# Mutations in a two-helix minibinder against a Parcubacteria response regulatory domain

## Sequences and site

The target was a response regulatory domain-containing protein from the Parcubacteria group. Domains of this family typically receive a phosphate group on a conserved aspartate as part of bacterial signaling.

Target sequence: MSQKKILIIEDSADLADSLEDMLIFKGYHAIKASTGIAGLKIAPQEKPDLILLDLKLPDIDGYEVLRKLRMDDWGRTARVLVLTASDTTDVVPTDLDLPTEDILHKSHWGIENLAARIEGELLTKDKLK

Starting binder, a 63-residue minibinder: MMSEEERRDFEEKLENFLDVIERAVERLEKALENASSEEEREEALKKFVEHTIELFKMFLSSL

The two are predicted to dock like this:
Amino acid sequence: MSQKKILIIEDSADLADSLEDMLIFKGYHAIKASTGIAGLKIAPQEKPDLILLDLKLPDIDGYEVLRKLRMDDWGRTARVLVLTASDTTDVVPTDLDLPTEDILHKSHWGIENLAARIEGELLTKDKLK
Amino acid sequence: MMSEEERRDFEEKLENFLDVIERAVERLEKALENASSEEEREEALKKFVEHTIELFKMFLSSL
């Protein structure tokens, strides 16, 4: 039985390592990309079951990463959870069809809450394309 | 009193937990080797302890 695969697009090594450890603990396969462009190259090749996408990246805006991902045939229905900095009230672009429940504020959740959300996201069979 | 399924589930969680603790220790060892100041060493230790406590809490909650 193949292990669920999760791509982490995050430029902070400390946060990426923490997320990777949590995913390994839960039995997932974790892949890390430290830039938006690297994430966009890896995603269609690895076809992860879930992408964790930080909005703050060194090369391009995380919303632009999501926009470019949706241009790819596989990427149009890829499962994405967006991570954002605490206390940020930035306007979410309306052209991305990004539900507010898929935007996770880093200050509002601990590692256990994130792990639970990821598990729930991966278990549903009724997820859309 | 644990079923066979529950015993295998526990053993898998324990193995995964030990694996991530070993990974965290390795990262700490490298950070201490590469540190150029006492402040950097203290920060590496603090991050390691905080992260390890979170992992341990996750493990306990999974039981």
């Amino acid at each position: 039985m193949s292990q669920k695969k999760i791509l982490i697009i995050e430029d902070s090594a400390d946060l990426a390592d923490s997320l990777e450890d949590m995913l390994i603990f839960k039995g997932y396969h974790a892949i890390k990309a430290s830039t938006g462009i690297a994430g966009l190259k890896i995603a269609p090749q690895e076809k992860p079951d879930l992408i964790l996408l930080d909005l703050k990246l060194p090369d391009i805006d995380g919303y632009e990463v999501l926009r470019k991902l949706r241009m790819d045939d596989w990427g149009r229905t890829a499962r994405v959870l967006v991570l954002t900095a605490s206390d940020t009230t930035d306007v979410v672009p309306t052209d991305l069809d990004l539900p507010t429940e898929d935007i996770l504020h880093k200050s509002h959740w601990g590692i256990e809450n994130l792990a639970a959300r990821i598990e729930g996201e991966l278990l549903t069979k009724d997820k859309l394309k | 009193m644990m079923s066979e399924e529950e015993r295998r589930d526990f053993e898998e969680k324990l193995e995964n937990f030990l694996d991530v603790i070993e990974r965290a220790v390795e990262r700490l060892e490298k950070a201490l080797e590469n540190a150029s100041s006492e402040e950097e060493r203290e920060e590496a230790l603090k991050k390691f302890v905080e992260h390890t406590i979170e992992l341990f809490k996750m493990f306990l909650s999974s039981l």

All structures and all effects on binding described here were computed by a structure prediction model; none was measured in a laboratory.

The target's site combined two kinds of surface. One was acidic, with Asp14, Asp17, Glu20 and Asp21 along a helix. The other was largely hydrophobic: Met22, Ile24 and Phe25 near the end of that helix, and Ile111 at the start of another. Lys26, the loop residue Gly27 and the acidic Glu112 lay around this greasy patch.

The binder met the site with two helices. On its first helix, Arg23 and Arg27 formed salt bridges with the target's acidic residues, while Phe17 and Val20 lay against the hydrophobic patch. Asn16, also on that helix, hydrogen-bonded through its side chain to the backbone of the target's Phe25. On the second helix, Lys47 paired with Asp14, His51 hydrogen-bonded to Asp21, and Glu54 rested against Ile111. Further along, Met58 touched five target residues, Phe59 sat against Phe25, and Ser61 hydrogen-bonded to Glu112.

Each variant below was compared with the best design so far, which at first was the starting binder.

## F59S

The F59S variant was expected to be a weaker binder than the starting design, which remained the best design so far. Position 59 is near the end of the binder's second helix, where Phe59 lay against the target's Phe25. Ser59 still touched Phe25, so the contact was not lost outright, but its character changed. Serine is small and polar, whereas phenylalanine is large, aromatic and hydrophobic. The likely reason for the decline is that serine offered Phe25 much less hydrophobic surface.

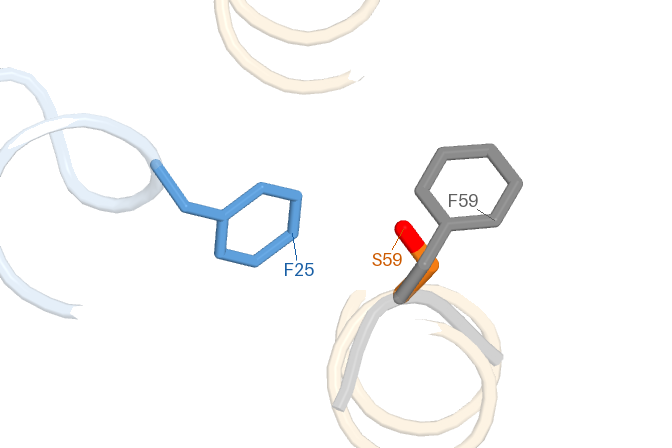
F59S near the target's Phe25, with the old side chain in gray, the new one in orange and the target residue in blue. In every panel, a dashed line is a polar contact in that particular model; the description keeps to bonds found in a majority of the models.

## E54L and S61F

Together, the mutations E54L and S61F were expected to hurt binding, and the best design so far was unchanged. Both positions are on the binder's second helix. Glu54 had rested against the target's Ile111, and Leu54 did the same. At position 61 the contact changed in kind: Ser61 had hydrogen-bonded to the target's Glu112, while Phe61 only lay against it. Elsewhere, the binder's Met58 no longer touched the target's Lys26.

One plausible contribution is the loss of a polar interaction with the charged Glu112, since an aromatic hydrocarbon ring cannot replace that hydrogen bond. Because the two mutations were made together, this variant cannot show how much of the decline belonged to either one.

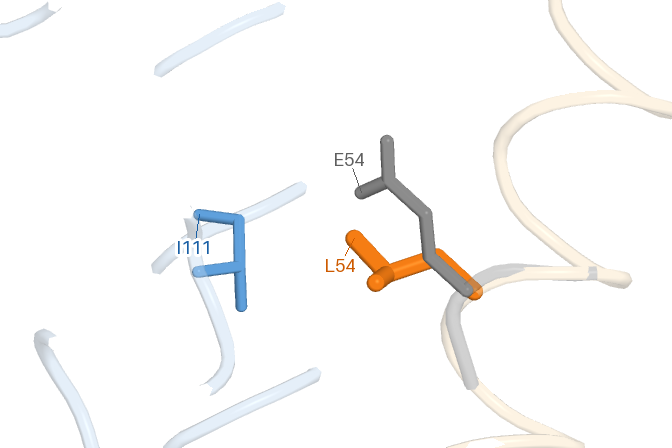
E54L, from the variant that also carried S61F, near the target's Ile111.

## R27D

R27D was expected to make a much weaker binder, so it was not carried forward. Arg27, on the binder's first helix, had formed salt bridges with the target's Asp17 and Asp21 and also lay against Asp17. With aspartate in its place, the prediction no longer settled on a reliable way for the two proteins to dock, so no new contacts can be described with confidence. Charge offers a simple inference: the mutation replaced a positive side chain with a negative one opposite two negative target residues, turning attraction into repulsion.

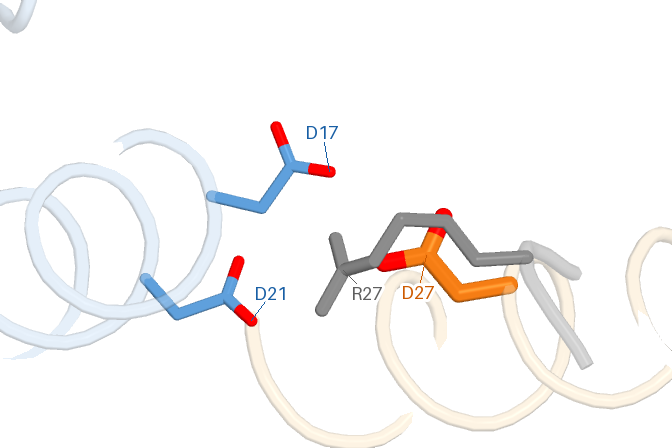
R27D near the target's Asp17 and Asp21.

## R27H

A second mutation at this position, R27H, was also expected to hurt binding badly, and Arg27 stayed in the best design so far. Again the predicted docking was too uncertain for the new side chain's contacts to be read. Histidine is not acidic, so the outright charge reversal of R27D does not apply here. It is, however, shorter than arginine and mostly uncharged at neutral pH. An explanation that fits both variants is that the site depended on the full positive charge of Arg27 to pair with Asp17 and Asp21.

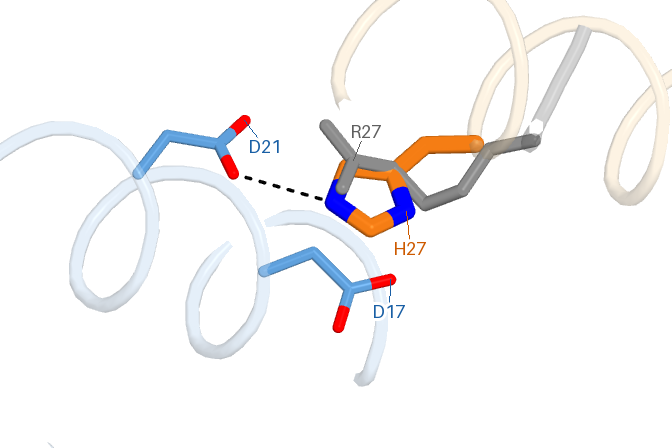
R27H near the target's Asp17 and Asp21.

## F17M

F17M was expected to bind about as well as the best design so far, and it was not adopted. Phe17, on the binder's first helix, lay against the target's Phe25, and Met17 kept that contact. The binder's Met58 lost its contact with the target's Lys26, with no clear effect on the overall prediction. Methionine is not aromatic, but it is sizeable and hydrophobic, which probably explains why it could stand in for phenylalanine here.

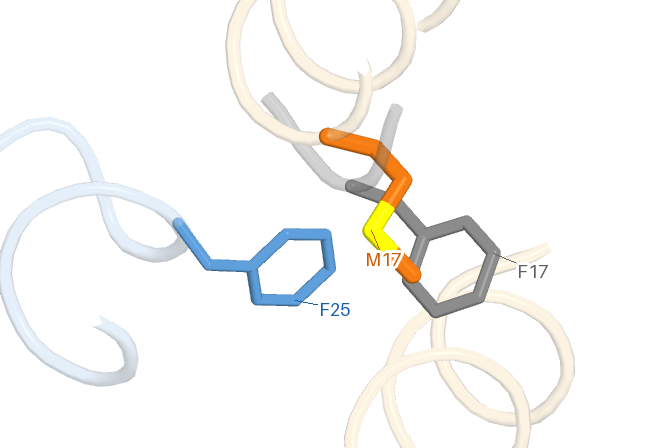
F17M near the target's Phe25.

## M58L

The M58L variant was expected to be a stronger binder and became the best design so far. Met58, on the second helix, had touched the target's Met22, Phe25, Lys26, Ile111 and Glu112. Leu58 kept the contacts with Met22, Phe25 and Glu112 but not those with Lys26 and Ile111. Nearby, the binder's Ser62 gained a contact with Phe25.

Leucine, like methionine, is hydrophobic, so the mutation preserved the character suited to this patch. That accounts for leucine being tolerated, but not for the improvement. The new side chain touched fewer target residues than the old one, and the contacts alone do not explain the gain.

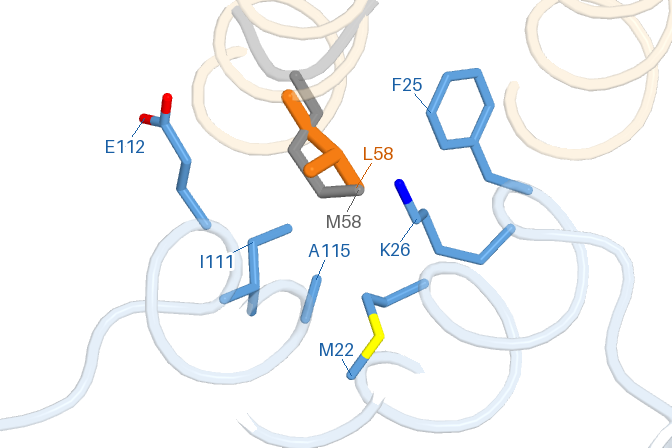
M58L near the target's Met22, Phe25, Lys26, Ile111, Glu112 and Ala115.

## D19Y and E40D

The pair D19Y and E40D was expected to help, and both mutations were carried forward alongside M58L. Position 19 is on the binder's first helix. Asp19 had made only marginal contact with the target's Ile24, whereas Tyr19 lay firmly against it. Position 40, on the second helix, had no lasting contact with the target either as glutamate or as aspartate, and both residues are acidic.

The new contact suggests a reason for the gain: a large aromatic side chain suits the hydrophobic Ile24 better than a small charged one. That points toward D19Y, but the two mutations were never separated, so the improvement belongs to the pair.

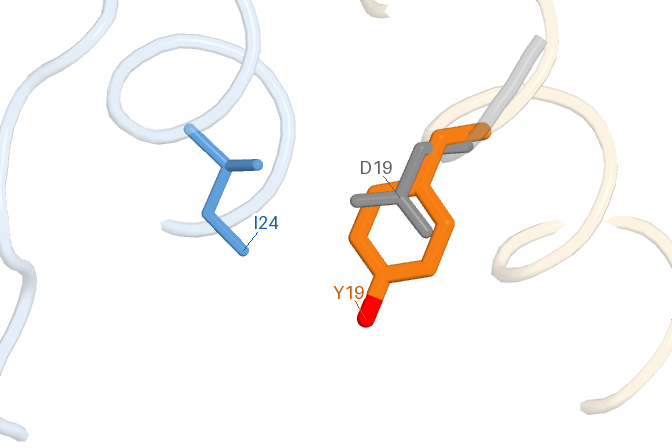
D19Y, from the variant that also carried E40D, near the target's Ile24.

## E54L

Made alone in the best design so far, E54L was expected to be a much weaker binder, and Glu54 was retained. In this design, the side chain of Glu54 hydrogen-bonded to the backbone of the target's Ile111 as well as lying against that residue. Leu54 kept the second contact but lost the hydrogen bond.

Leucine is hydrophobic and might look like a natural partner for isoleucine, but it has no polar group with which to make that bond. Its loss is the likeliest reason for the decline. This variant isolated E54L, which had earlier been seen only with S61F. It does not settle what each mutation contributed to that earlier pair, because the surrounding design had since changed and the starting interface had not shown this hydrogen bond.

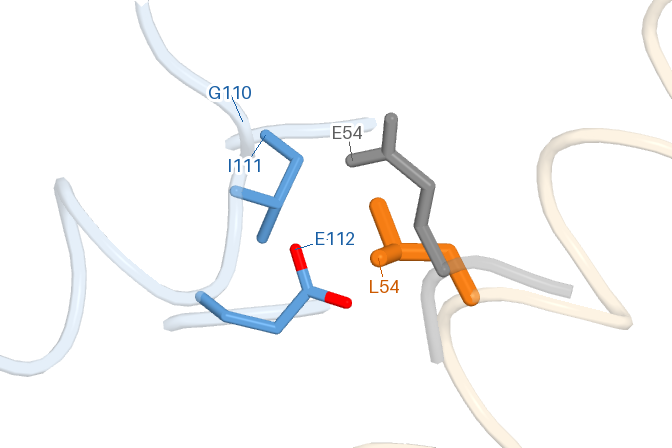
E54L near the target's Gly110, Ile111 and Glu112.

## R23Q and A24S

Combining R23Q with A24S was expected to hurt binding severely, and neither mutation was kept. Arg23, on the binder's first helix, had formed salt bridges with the target's Glu20 and Asp21 and lay against Glu20 and Ile24. Gln23 kept no lasting contact with the target. The neighboring position 24 made only slight contact with Asp21, whether as alanine or as serine. The hydrogen bond from the binder's Glu54 to the backbone of Ile111 also disappeared.

Glutamine is polar but uncharged, so it cannot form salt bridges with acidic residues. Losing the positive charge at position 23 is therefore a reasonable explanation, although the variant does not strictly separate R23Q from A24S.

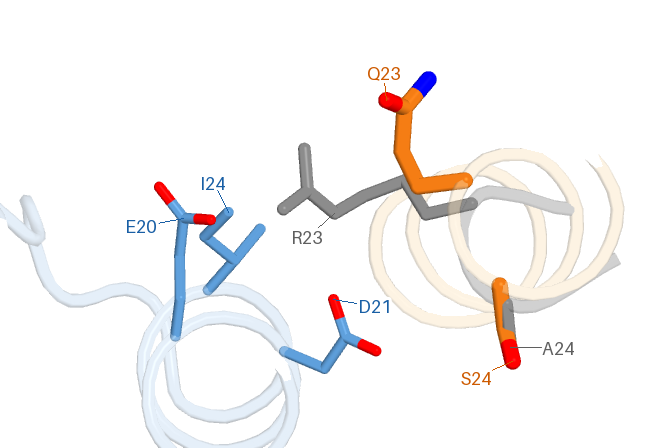
R23Q and A24S near the target's Glu20, Asp21 and Ile24.

## N16R

With N16R, the binder was expected to bind more strongly, and the mutation joined the best design so far. Asn16, on the first helix, had hydrogen-bonded through its side chain to the backbone of the target's Phe25 and lay against the same residue. Arg16 kept both interactions and added a contact with the loop residue Gly27. Arginine is longer than asparagine, and its extra reach probably helped by adding contact without giving up the original hydrogen bond.

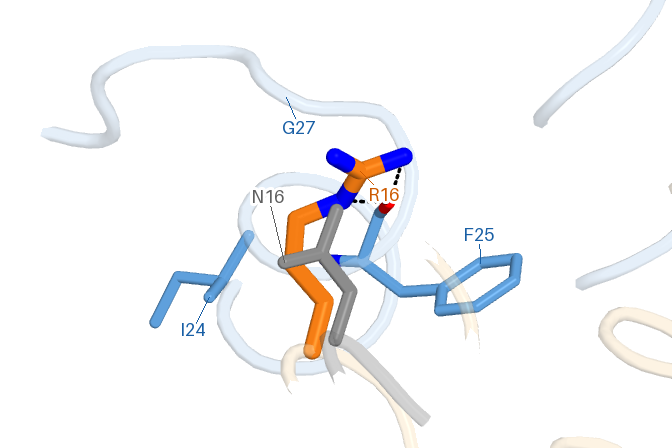
N16R near the target's Ile24, Phe25 and Gly27.

## S62A

S62A was expected to make little difference, and the best design so far kept its serine. Ser62, close to the end of the second helix, touched the target's Phe25, and Ala62 did too. Both side chains are small, which may be why exchanging them mattered so little.

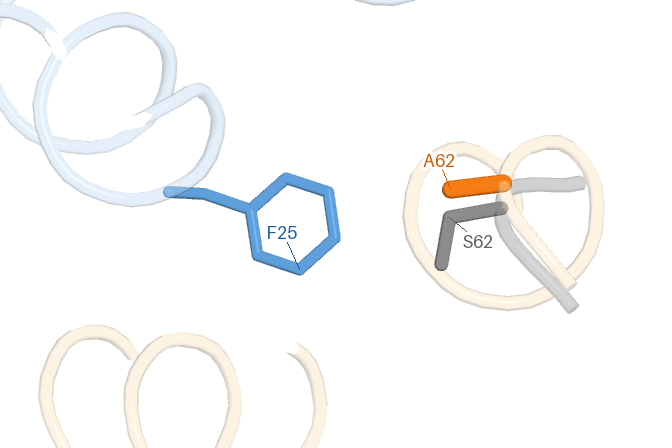
S62A near the target's Phe25.

## K57R

No clear change in binding was expected from K57R, which was not carried forward. On the second helix, Lys57 made only slight contact with the target's Glu112, and Arg57 did no more. The mutation also preserved the positive charge, so a similar result is unsurprising.

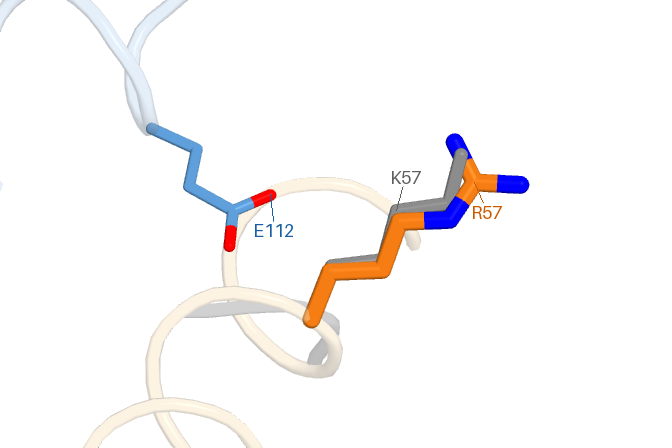
K57R near the target's Glu112.

## R41A

The R41A variant was expected to perform much like the best design so far, which was left as it was. Arg41, on the second helix, had no lasting contact with the target, and neither did Ala41. Removing a charged side chain probably mattered little because it was not engaged with the site.

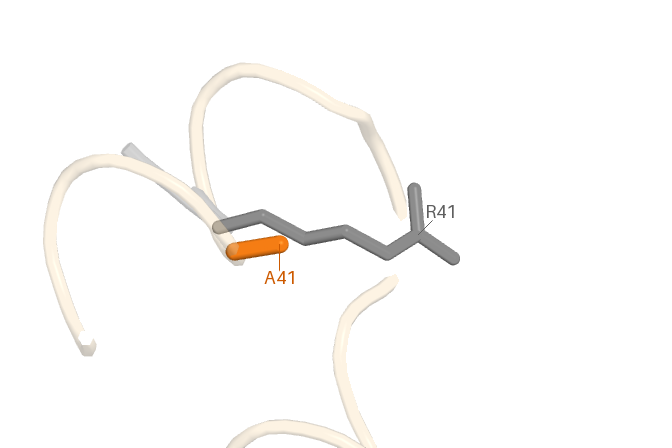
R41A, with no target residue close enough to be drawn.

## E22K

Replacing an acidic residue with a basic one, E22K was nevertheless expected to leave binding about the same, and it was not adopted. Position 22 is on the first helix, but neither Glu22 nor Lys22 kept a steady contact with the target. The binder's Leu55 lost its contact with the target's Asp21, without a clear effect on the outcome. The distance from the site likely explains why even a charge reversal had so little influence.

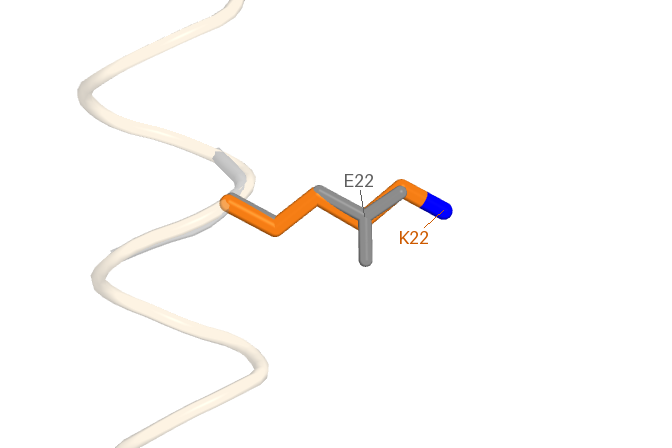
E22K, with no target residue close enough to be drawn.

## N34E

N34E was expected neither to help nor to hurt appreciably, so Asn34 remained. This position on the first helix had no lasting target contact before or after the mutation. Elsewhere, the binder's His51 gained a hydrogen bond to the target's Ser18, but that addition did not bring a clear predicted improvement.

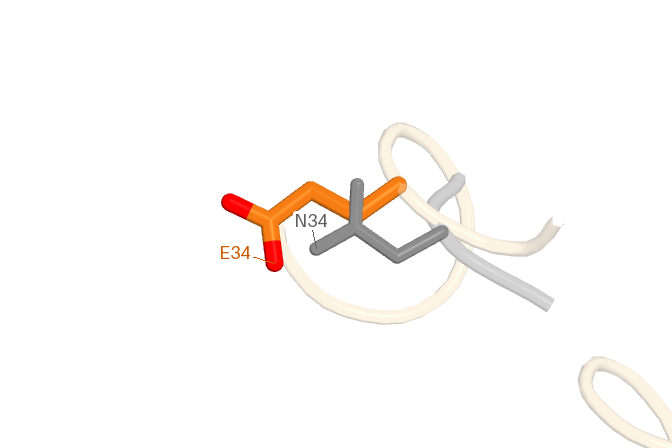
N34E, with no target residue close enough to be drawn.

## L28F

L28F was expected to bind about as well as the best design so far and was not carried forward. Although Leu28 is next to the critical Arg27 in sequence, it made no lasting contact with the target, and Phe28 made none either. A larger aromatic ring probably brought no benefit because it did not reach the target's hydrophobic patch.

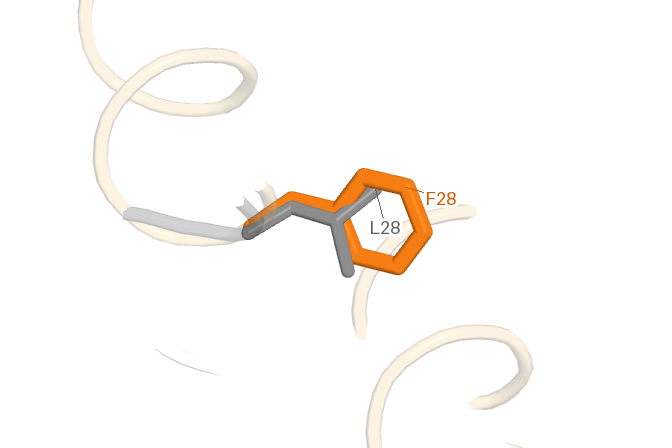
L28F, with no target residue close enough to be drawn.

## Final design

The overall best design carried N16R, D19Y, E40D and M58L, and was expected to be a much stronger binder than the starting design. Its predicted interface was confident.

Final binder: MMSEEERRDFEEKLERFLYVIERAVERLEKALENASSEEDREEALKKFVEHTIELFKLFLSSL

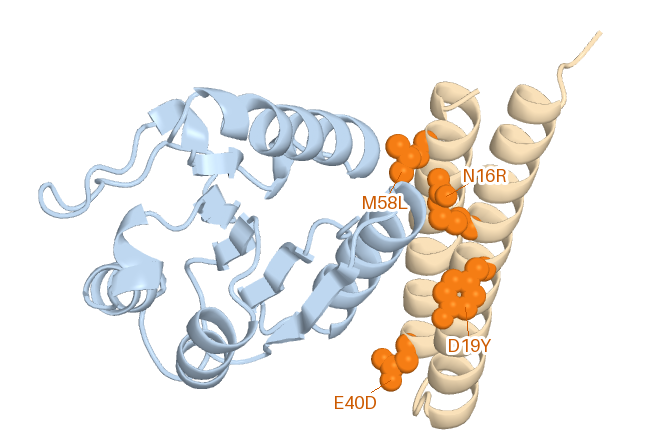
The whole final complex, with the target in pale blue, the binder in pale orange and the side chains that differ from the start shown as orange spheres.

## What this target wants from a binder

The predictions favor a binder that answers the two sides of this site differently. Against the acidic side, they favor positively charged arginine. Arg27, facing Asp17 and Asp21, is the best supported case, since both aspartate and histidine were expected to be much worse. Arg23, facing Glu20 and Asp21, appears similarly important, though its replacement was tested only together with A24S. Lys47 and His51 also engaged acidic residues, but neither was varied.

Around Phe25, the predictions favor hydrophobic side chains. Position 59 favored phenylalanine over serine, position 17 accepted phenylalanine or methionine, and position 58 favored leucine over methionine for reasons the contacts leave open. Tyrosine at position 19 is a promising partner for Ile24, with the caution that it arrived alongside E40D.

Polar interactions still matter beside this greasy patch. The predictions favor glutamate at position 54, where its side chain can hydrogen-bond to the backbone of Ile111, and a long arginine at position 16, which holds the backbone of Phe25 and also reaches Gly27. Ser61 may be worth keeping for its hydrogen bond to Glu112, but S61F was never tested alone.

The choices to avoid are an acidic or weakly charged residue at position 27, a small polar one at position 59, and leucine at position 54, where hydrophobic contact did not make up for the missing hydrogen bond. Single mutations at positions 22, 28, 34 and 41, which lacked steady target contact, were expected to change little, as were the conservative exchanges at positions 57 and 62.